Fitting a nanobody to the helices of a core-binding domain

A helical surface that mixes greasy side chains with charged ones poses two problems at once. A binder has to cover the nonpolar groups, and it has to offer new partners to any polar groups that it takes out of water. Our target, a core-binding (CB) domain-containing protein from Eubacteriales, has such a surface, and our binder is a nanobody. All the complexes here are computer models, so structures and binding outcomes alike are predicted rather than measured.

Target sequence: MTKEEVLSKLMFDVELKGLSKNTKDEYYSRVKSYQNHYNKPATELGEEDIREFLRYLTTEKKLASASVNTYNSALRFLYGVTLNIKLNLRQIPRHRKQRKFPDI

Starting nanobody: QVQLQESGGGLVQAGGSLRLSCAASGSIASALLLTWYRQAPGKQREWVATMLLSGSKYYASSVEGRFTLSRDNAKNTVYLQMNSLKPEDTAVYYCNLRTRSSEYWGQGTQVTVSS

The predicted pose of the binder on its target:
């Protein structure tokens, strides 16, 4: 599959699932960014590539945890729903929320 | 059963414009995806643009900013406005309609862009 064919299948699934317009646009944008980062279709990438991409977003692009988690969500949808490829989700954990200040 | 018929192709000089039409024999109001593909001689079929049922539109990088999707549900027709055409846009253009259960293809219309 080409990068564009992956995006086309994603678009079918987001429409079929009835996701909000913002979520559909976000998933399209996040998956497009992921494939362009590697210049490869997601069908040629896997768990290790997802981990490295999320690390890159965190450490090189310095995105906030919430932003990185939106990429994680889009990629989980892509592989689980669109590509029907089982991932070991223990290898691609979400970032934890920031710790609340303790009451004093 | 839905039949699709593309029209509006032809010969145009580089920098010119064409509007392709895809007329359906039945309603397109329930189509989840309305997609244009193209295929140049000796190349694999290439995705061009998709419109979702919700109205969201997505374009291949090679055509973004130059091509525009629209549709007319009353006429059961999808349009592809192609501006600033380049020789590399030369191909047979195919319309595709996907529902929850079915996929339909048109026969294609030739677009030729001379330098």
């Amino acid at each position: 599959m080409t990068k564009e064919e992956v995006l086309s299948k994603l678009m079918f699934d987001v429409e079929l699932k009835g996701l909000s317009k913002n979520t559909k646009d976000e998933y399209y944008s996040r998956v497009k960014s992921y494939q362009n980062h590697y210049n490869k279709p997601a069908t040629e990438l896997g768990e290790e590539d997802i981990r490295e991409f999320l690390r890159y977003l965190t450490t090189e692009k310095k995105l906030a945890s919430a932003s990185v988690n939106t990429y994680n969500s889009a990629l989980r949808f892509l592989y689980g729903v669109t590509l029907n490829i089982k991932l070991n989700l223990r290898q691609i954990p979400r970032h934890r929320k920031q710790r609340k200040f303790p009451d004093i | 059963q839905v039949q699709l018929q593309e029209s509006g192709g032809g010969l145009v000089q580089a920098g010119g414009s064409l509007r392709l039409s895809c007329a359906a024999s039945g309603s397109i109001a329930s189509a989840l995806l309305l997609t244009w593909y193209r295929q140049a001689p000796g190349k694999q079929r290439e995705w061009v643009a998709t419109m979702l049922l919700s109205g969201s539109k997505y374009y291949a990088s090679s055509v973004e900013g130059r091509f525009t999707l629209s549709r007319d549900n009353a006429k059961n027709t999808v349009y592809l406005q192609m501006n600033s055409l380049k020789p590399e846009d030369t191909a047979v253009y195919y319309c595709n309609l996907r529902t929850r259960s079915s996929e339909y293809w048109g026969q294609g219309t030739q677009v030729t862009v001379s330098s």

Numbering is sequential along each chain, with no antibody scheme. At the start, the binder's CDR1 and CDR3 loops cover target Phe12 and Leu16, while CDR2 lies across target Met11, Glu15, Lys24, Asp25 and Tyr28. Every substitution is made in the binder and judged against the working design, the best so far.

Round 1 changes Ser54 to Tyr. The serine hydrogen-bonds to target Glu15 and Lys24, and its backbone also bonds to Glu15. Predicted binding after the substitution is weaker. No reliable pose emerges, but a ring is probably too bulky for this polar niche.

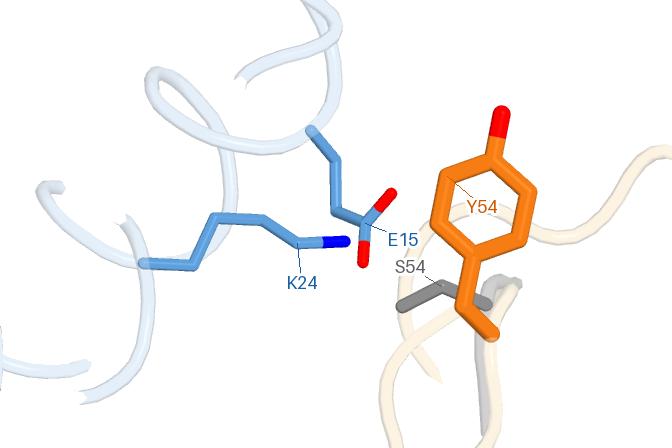
Ser54 to Tyr, with the old side chain gray, the new one orange, and target Glu15 and Lys24 blue. Dashes in these pictures mark polar contacts in a single prediction; the description keeps to bonds found in a majority of the models.

Round 2 combines Leu53 to Arg with Tyr58 to Val. The leucine rests on target Glu15, while the tyrosine lies against target Met11 and Tyr28 and hydrogen-bonds to Asp25. Under this pair, computed affinity goes down sharply. The binder's placement becomes uncertain, and losing the ring and hydroxyl is one plausible cause.

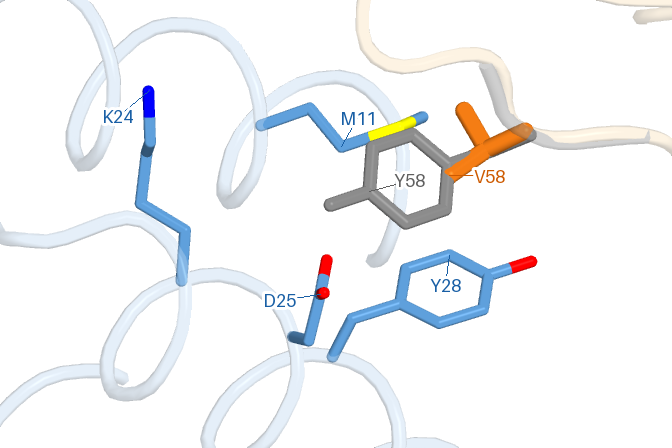
Tyr58 to Val, overlaid on the earlier pose, near target Met11, Asp25 and Tyr28.

Round 3 changes Tyr58 to Thr and Arg100 to Leu. The tyrosine has the contacts just described, and the arginine touches target Leu16. The predicted outcome is a large decline, with no dependable pose. Threonine keeps a hydroxyl but probably lacks the reach, although either substitution could be responsible.

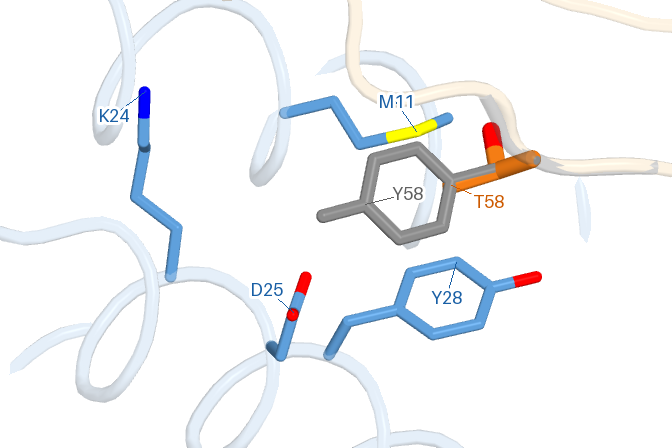
Tyr58 to Thr, overlaid on the earlier pose, near target Met11, Asp25 and Tyr28.

Round 4 pairs Leu32 to Glu with Ser56 to Lys. The leucine contacts target Phe12 and Glu15, and the serine only grazes target Lys21 and Asp25. When the pair is modeled, the complex is greatly destabilized. Its geometry is unresolved, but the new carboxylate may repel target Glu15.

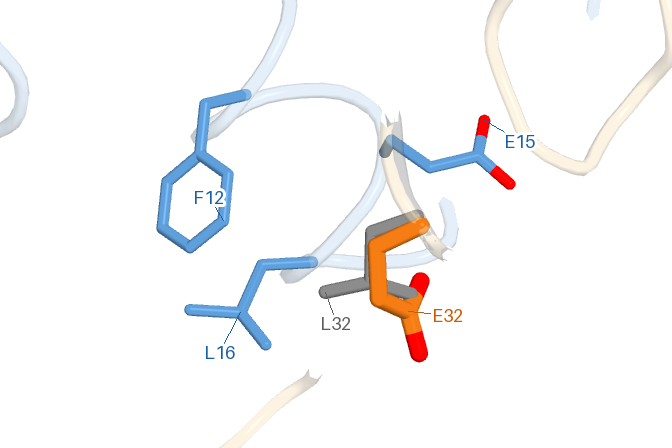
Leu32 to Glu, overlaid on the earlier pose, near target Phe12, Glu15 and Leu16.

Round 5 changes Ser54, the partner of target Glu15 and Lys24, to Ala. This is a predicted loss for binding, and the model settles on no clear arrangement. Bulk cannot explain it, so the missing serine hydroxyl probably matters. Tyrosine, tried earlier, could hardly put its own hydroxyl in the same place.

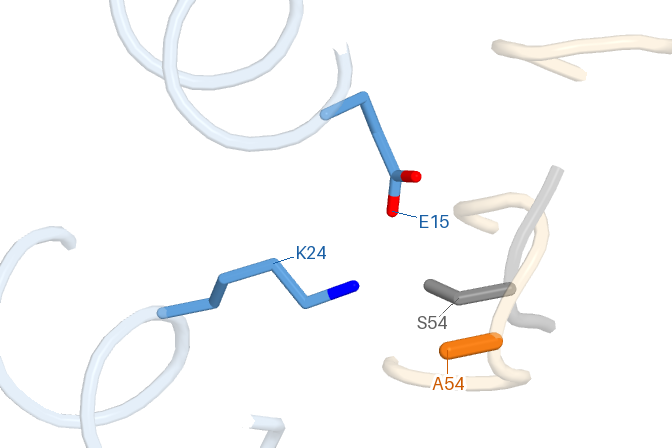
Ser54 to Ala beside target Glu15 and Lys24.

Round 6 changes Leu33 to Trp and Arg98 to Tyr, replacing two residues that lean on target Phe12. The interface is expected to become much weaker. New contacts cannot be assigned, though two added aromatic groups may crowd the phenylalanine.

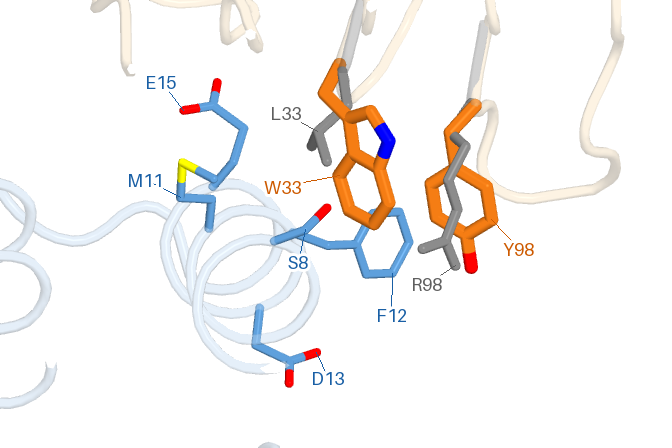
Leu33 to Trp and Arg98 to Tyr, overlaid on the earlier pose, near target Met11 and Phe12.

Round 7 joins Leu33 to Ile with Ser54 to Met. The leucine touches target Phe12, and the serine bonds to target Glu15 and Lys24. Predicted binding afterward is far weaker, without a trustworthy pose. The hydroxyl is missing again, and altered branching at position 33 may add to the cost.

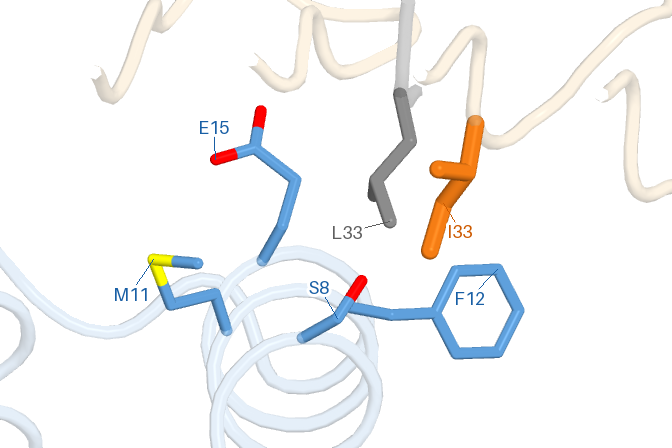
Leu33 to Ile near target Met11, Phe12 and Glu15.

Round 8 changes Thr50 to Leu and Leu52 to Lys. Both original residues contact target Met11, and the leucine also meets target Glu15. Computed affinity goes down steeply, and the pose is undetermined. Extra bulk or a buried charge beside the methionine could outweigh any attraction between lysine and glutamate.

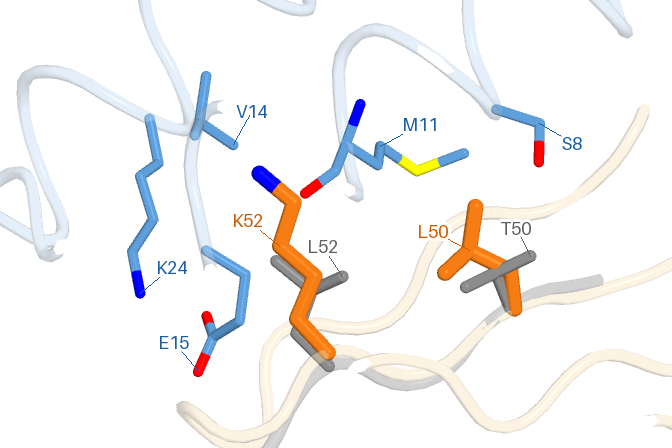
Thr50 to Leu and Leu52 to Lys, overlaid on the earlier pose, near target Met11, Val14 and Glu15.

Round 9 changes Leu32 to Val and Leu33 to Met. Both leucines touch target Phe12, and the first also touches target Glu15. The predicted outcome is a large improvement, and this becomes the working design. Both positions keep their partners, and Val32 adds target Leu16. Binder Leu53 trades its packing against target Glu15 for a backbone hydrogen bond to it. A shorter side chain beside a flexible one may let the loops seat better, but neither substitution can take the credit alone.

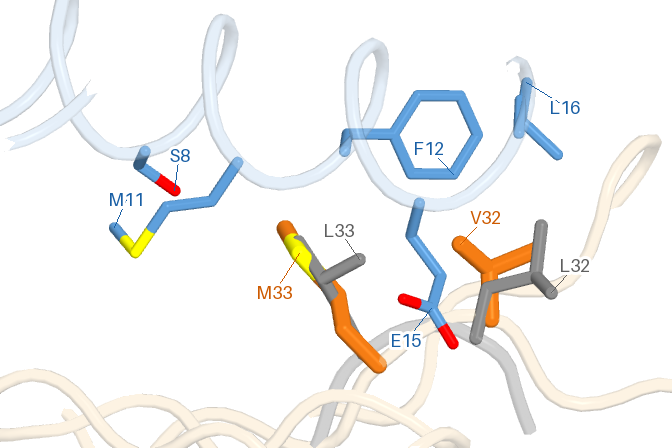
Leu32 to Val and Leu33 to Met near target Met11, Phe12, Glu15 and Leu16.

Round 10 combines Leu53 to Met with Tyr58 to Gly. The leucine's backbone bonds to target Glu15, and the tyrosine spans target Met11, Asp25 and Tyr28. When modeled, the complex is strongly destabilized and has no well-defined pose. Every variant lacking Tyr58 has fared badly, which suggests that it matters, though each carries a second change.

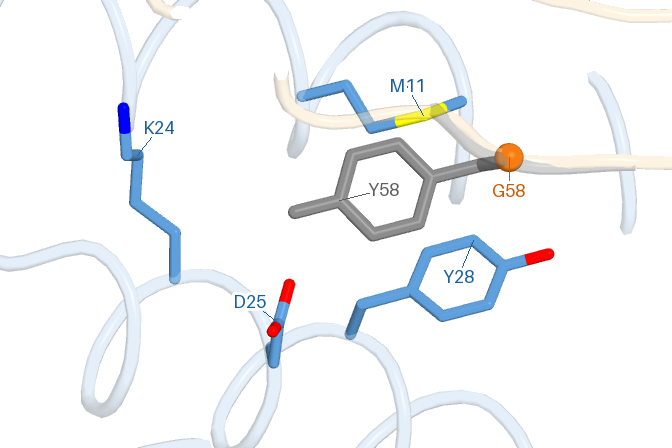
Tyr58 to Gly, overlaid on the earlier pose, near target Met11, Asp25 and Tyr28.

Round 11 changes Leu52 to Lys and Thr99 to Glu. The leucine sits against target Met11 and Glu15, while the threonine just brushes target Phe12. The pair is a large predicted loss for binding. There is no firm structure to inspect, but Lys52 has now fared poorly with different companions, hinting that this position needs a nonpolar side chain.

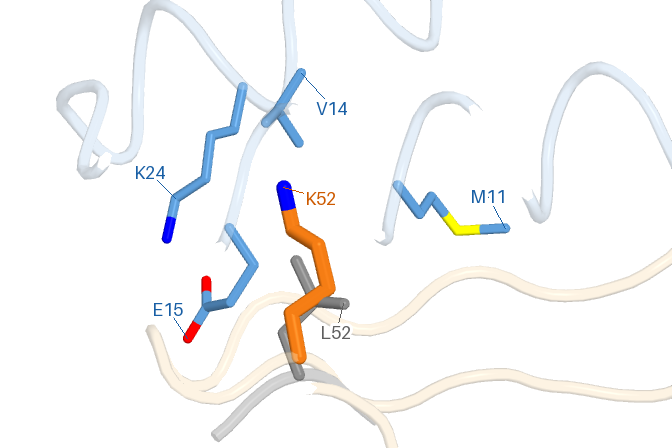
Leu52 to Lys, overlaid on the earlier pose, near target Met11, Val14 and Glu15.

Round 12 pairs Val32 to Ser with Thr99 to Phe. The valine contacts target Phe12, Glu15 and Leu16, and the threonine lies at the edge of that phenylalanine. The interface is expected to become far weaker, and its arrangement is unclear. Serine may cover the greasy patch poorly, or the new ring may not fit.

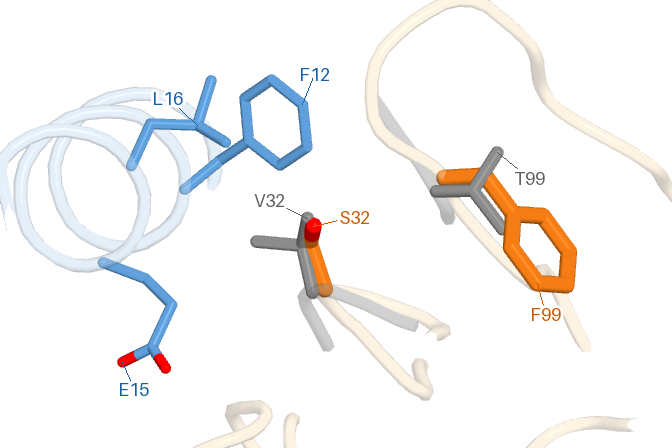
Val32 to Ser and Thr99 to Phe near target Phe12, Glu15 and Leu16.

Round 13 changes Ala29 to Ser and Leu53 to Tyr. The alanine has no lasting contact with the target, and the leucine bonds through its backbone to target Glu15. Predicted binding afterward is much stronger, and both substitutions are carried forward. Ser29 still has no steady partner, and Tyr53 keeps the backbone bond. Elsewhere, target Asp25 gains a hydrogen bond from binder Ser56 and packing from binder Tyr58, while binder Trp47 loses touch with target Glu4. Contacts at the substituted positions do not explain the gain, which may reflect a small shift of CDR2.

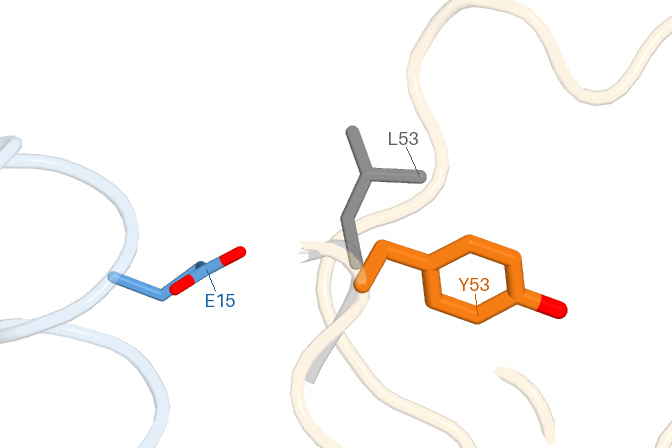
Leu53 to Tyr beside target Glu15.

Round 14 changes Val32 to Leu and Thr50 to Tyr. In the working design, the valine touches target Phe12 and Glu15, and the threonine touches target Met11. Computed affinity goes down markedly. Yet Leu32 adds target Leu16, Tyr50 adds target Ser8, and binder Trp47 regains target Glu4, while binder Tyr58 stops packing against target Asp25. The larger side chains may nudge CDR2 out of position, so more contacts need not mean a better fit.

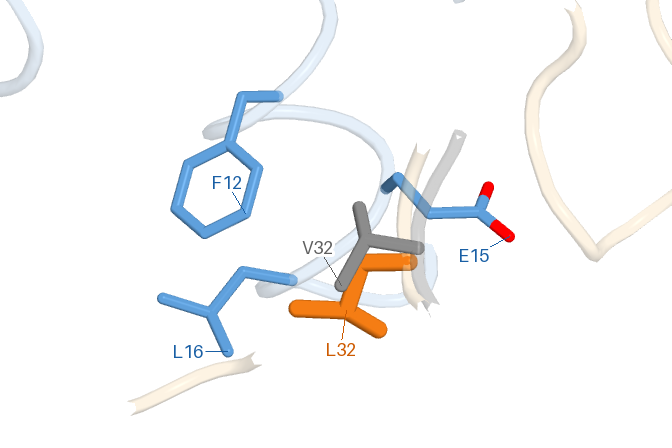
Val32 to Leu near target Phe12, Glu15 and Leu16.

Round 15 changes Ser56, which hydrogen-bonds to target Asp25, to Asn. The predicted outcome is an improvement, and Asn56 joins the working design. It keeps that bond, adds another to the backbone of target Lys21, and lies against target Lys24. The longer amide side chain probably reaches partners that serine cannot.

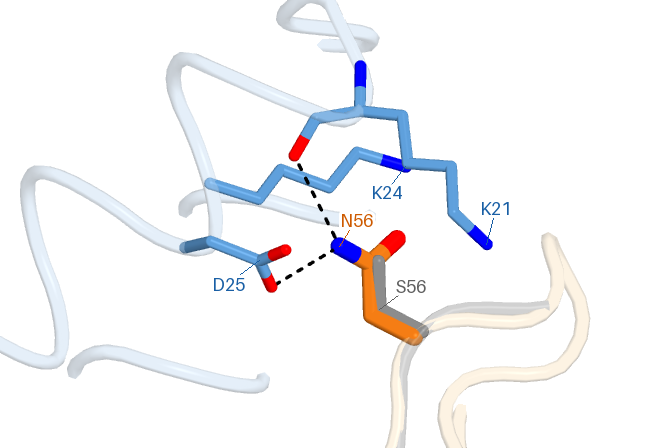
Ser56 to Asn near target Lys21, Lys24 and Asp25.

Round 16 combines Leu52 to Pro with Ser54 to Asp. The leucine covers target Met11 and Glu15, and the serine bridges target Glu15 and Lys24. The modeled complex is severely destabilized, with no convincing placement of the binder. Proline may distort the loop, and aspartate may repel the glutamate.

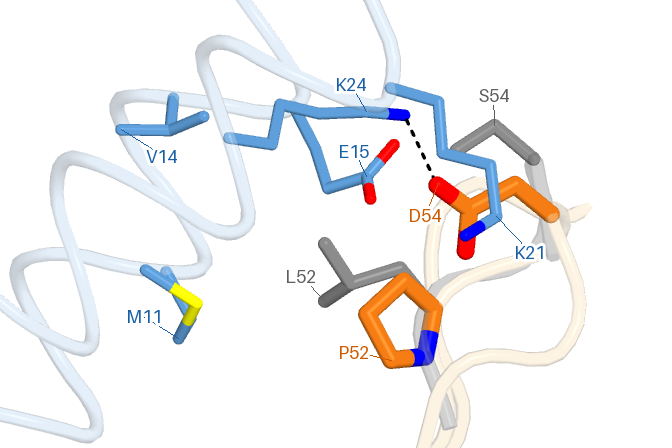
Leu52 to Pro and Ser54 to Asp near target Met11, Glu15 and Lys24.

Round 17 changes Val32 to Ile and Arg100 to Tyr. The valine now contacts target Phe12, Glu15 and Leu16, and the arginine meets that same leucine. The pair is a large predicted loss for binding. Ile32 loses only target Leu16, which Tyr100 still touches. So small a difference hardly explains the result, though extra bulk at either position may disturb the fit.

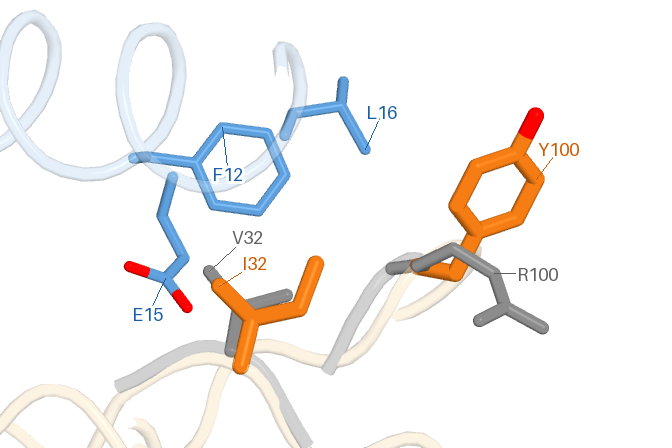
Val32 to Ile and Arg100 to Tyr near target Phe12, Glu15 and Leu16.

The best design is therefore that of round 15, carrying Ala29 to Ser, Leu32 to Val, Leu33 to Met, Leu53 to Tyr and Ser56 to Asn. Its interface is modeled with confidence, and it is predicted to bind far better than the starting nanobody.

Final sequence: QVQLQESGGGLVQAGGSLRLSCAASGSISSAVMLTWYRQAPGKQREWVATMLYSGNKYYASSVEGRFTLSRDNAKNTVYLQMNSLKPEDTAVYYCNLRTRSSEYWGQGTQVTVSS

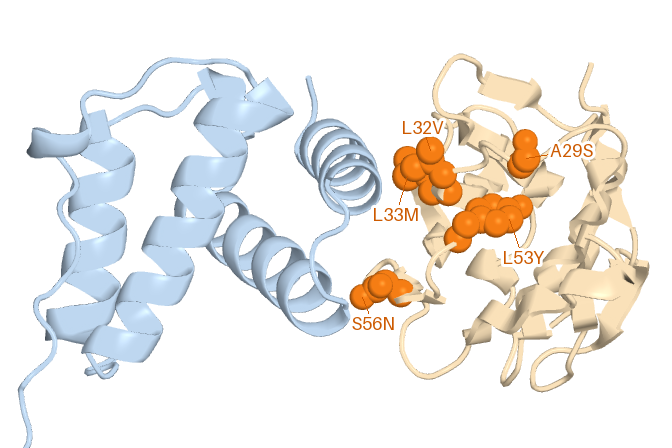
The whole final complex, with the target pale blue, the binder pale orange, and side chains that differ from the start as orange spheres.

On the target's nonpolar patch, the predictions favor close packing without added bulk. Binder Val32 and Met33, with Arg98 and Arg100, cover target Phe12 and Leu16, while binder Met33, Trp47, Thr50 and Leu52 gather around target Met11.

On the polar side, they favor hydrogen-bonding groups of suitable length: a small Ser54 between target Glu15 and Lys24, an Asn56 amide reaching target Lys21 and Asp25, and a Tyr58 that bonds to target Asp25 while its ring meets Met11 and Tyr28. Binder position 53 holds target Glu15 through its backbone and has room for tyrosine.

The predictions argue most directly against replacing binder Ser54. Less certainly, since the evidence comes from paired substitutions, they argue against shrinking Tyr58, putting a polar or larger residue at 32, placing lysine or proline at 52, enlarging Thr50, or crowding new aromatic rings around target Phe12 and Leu16.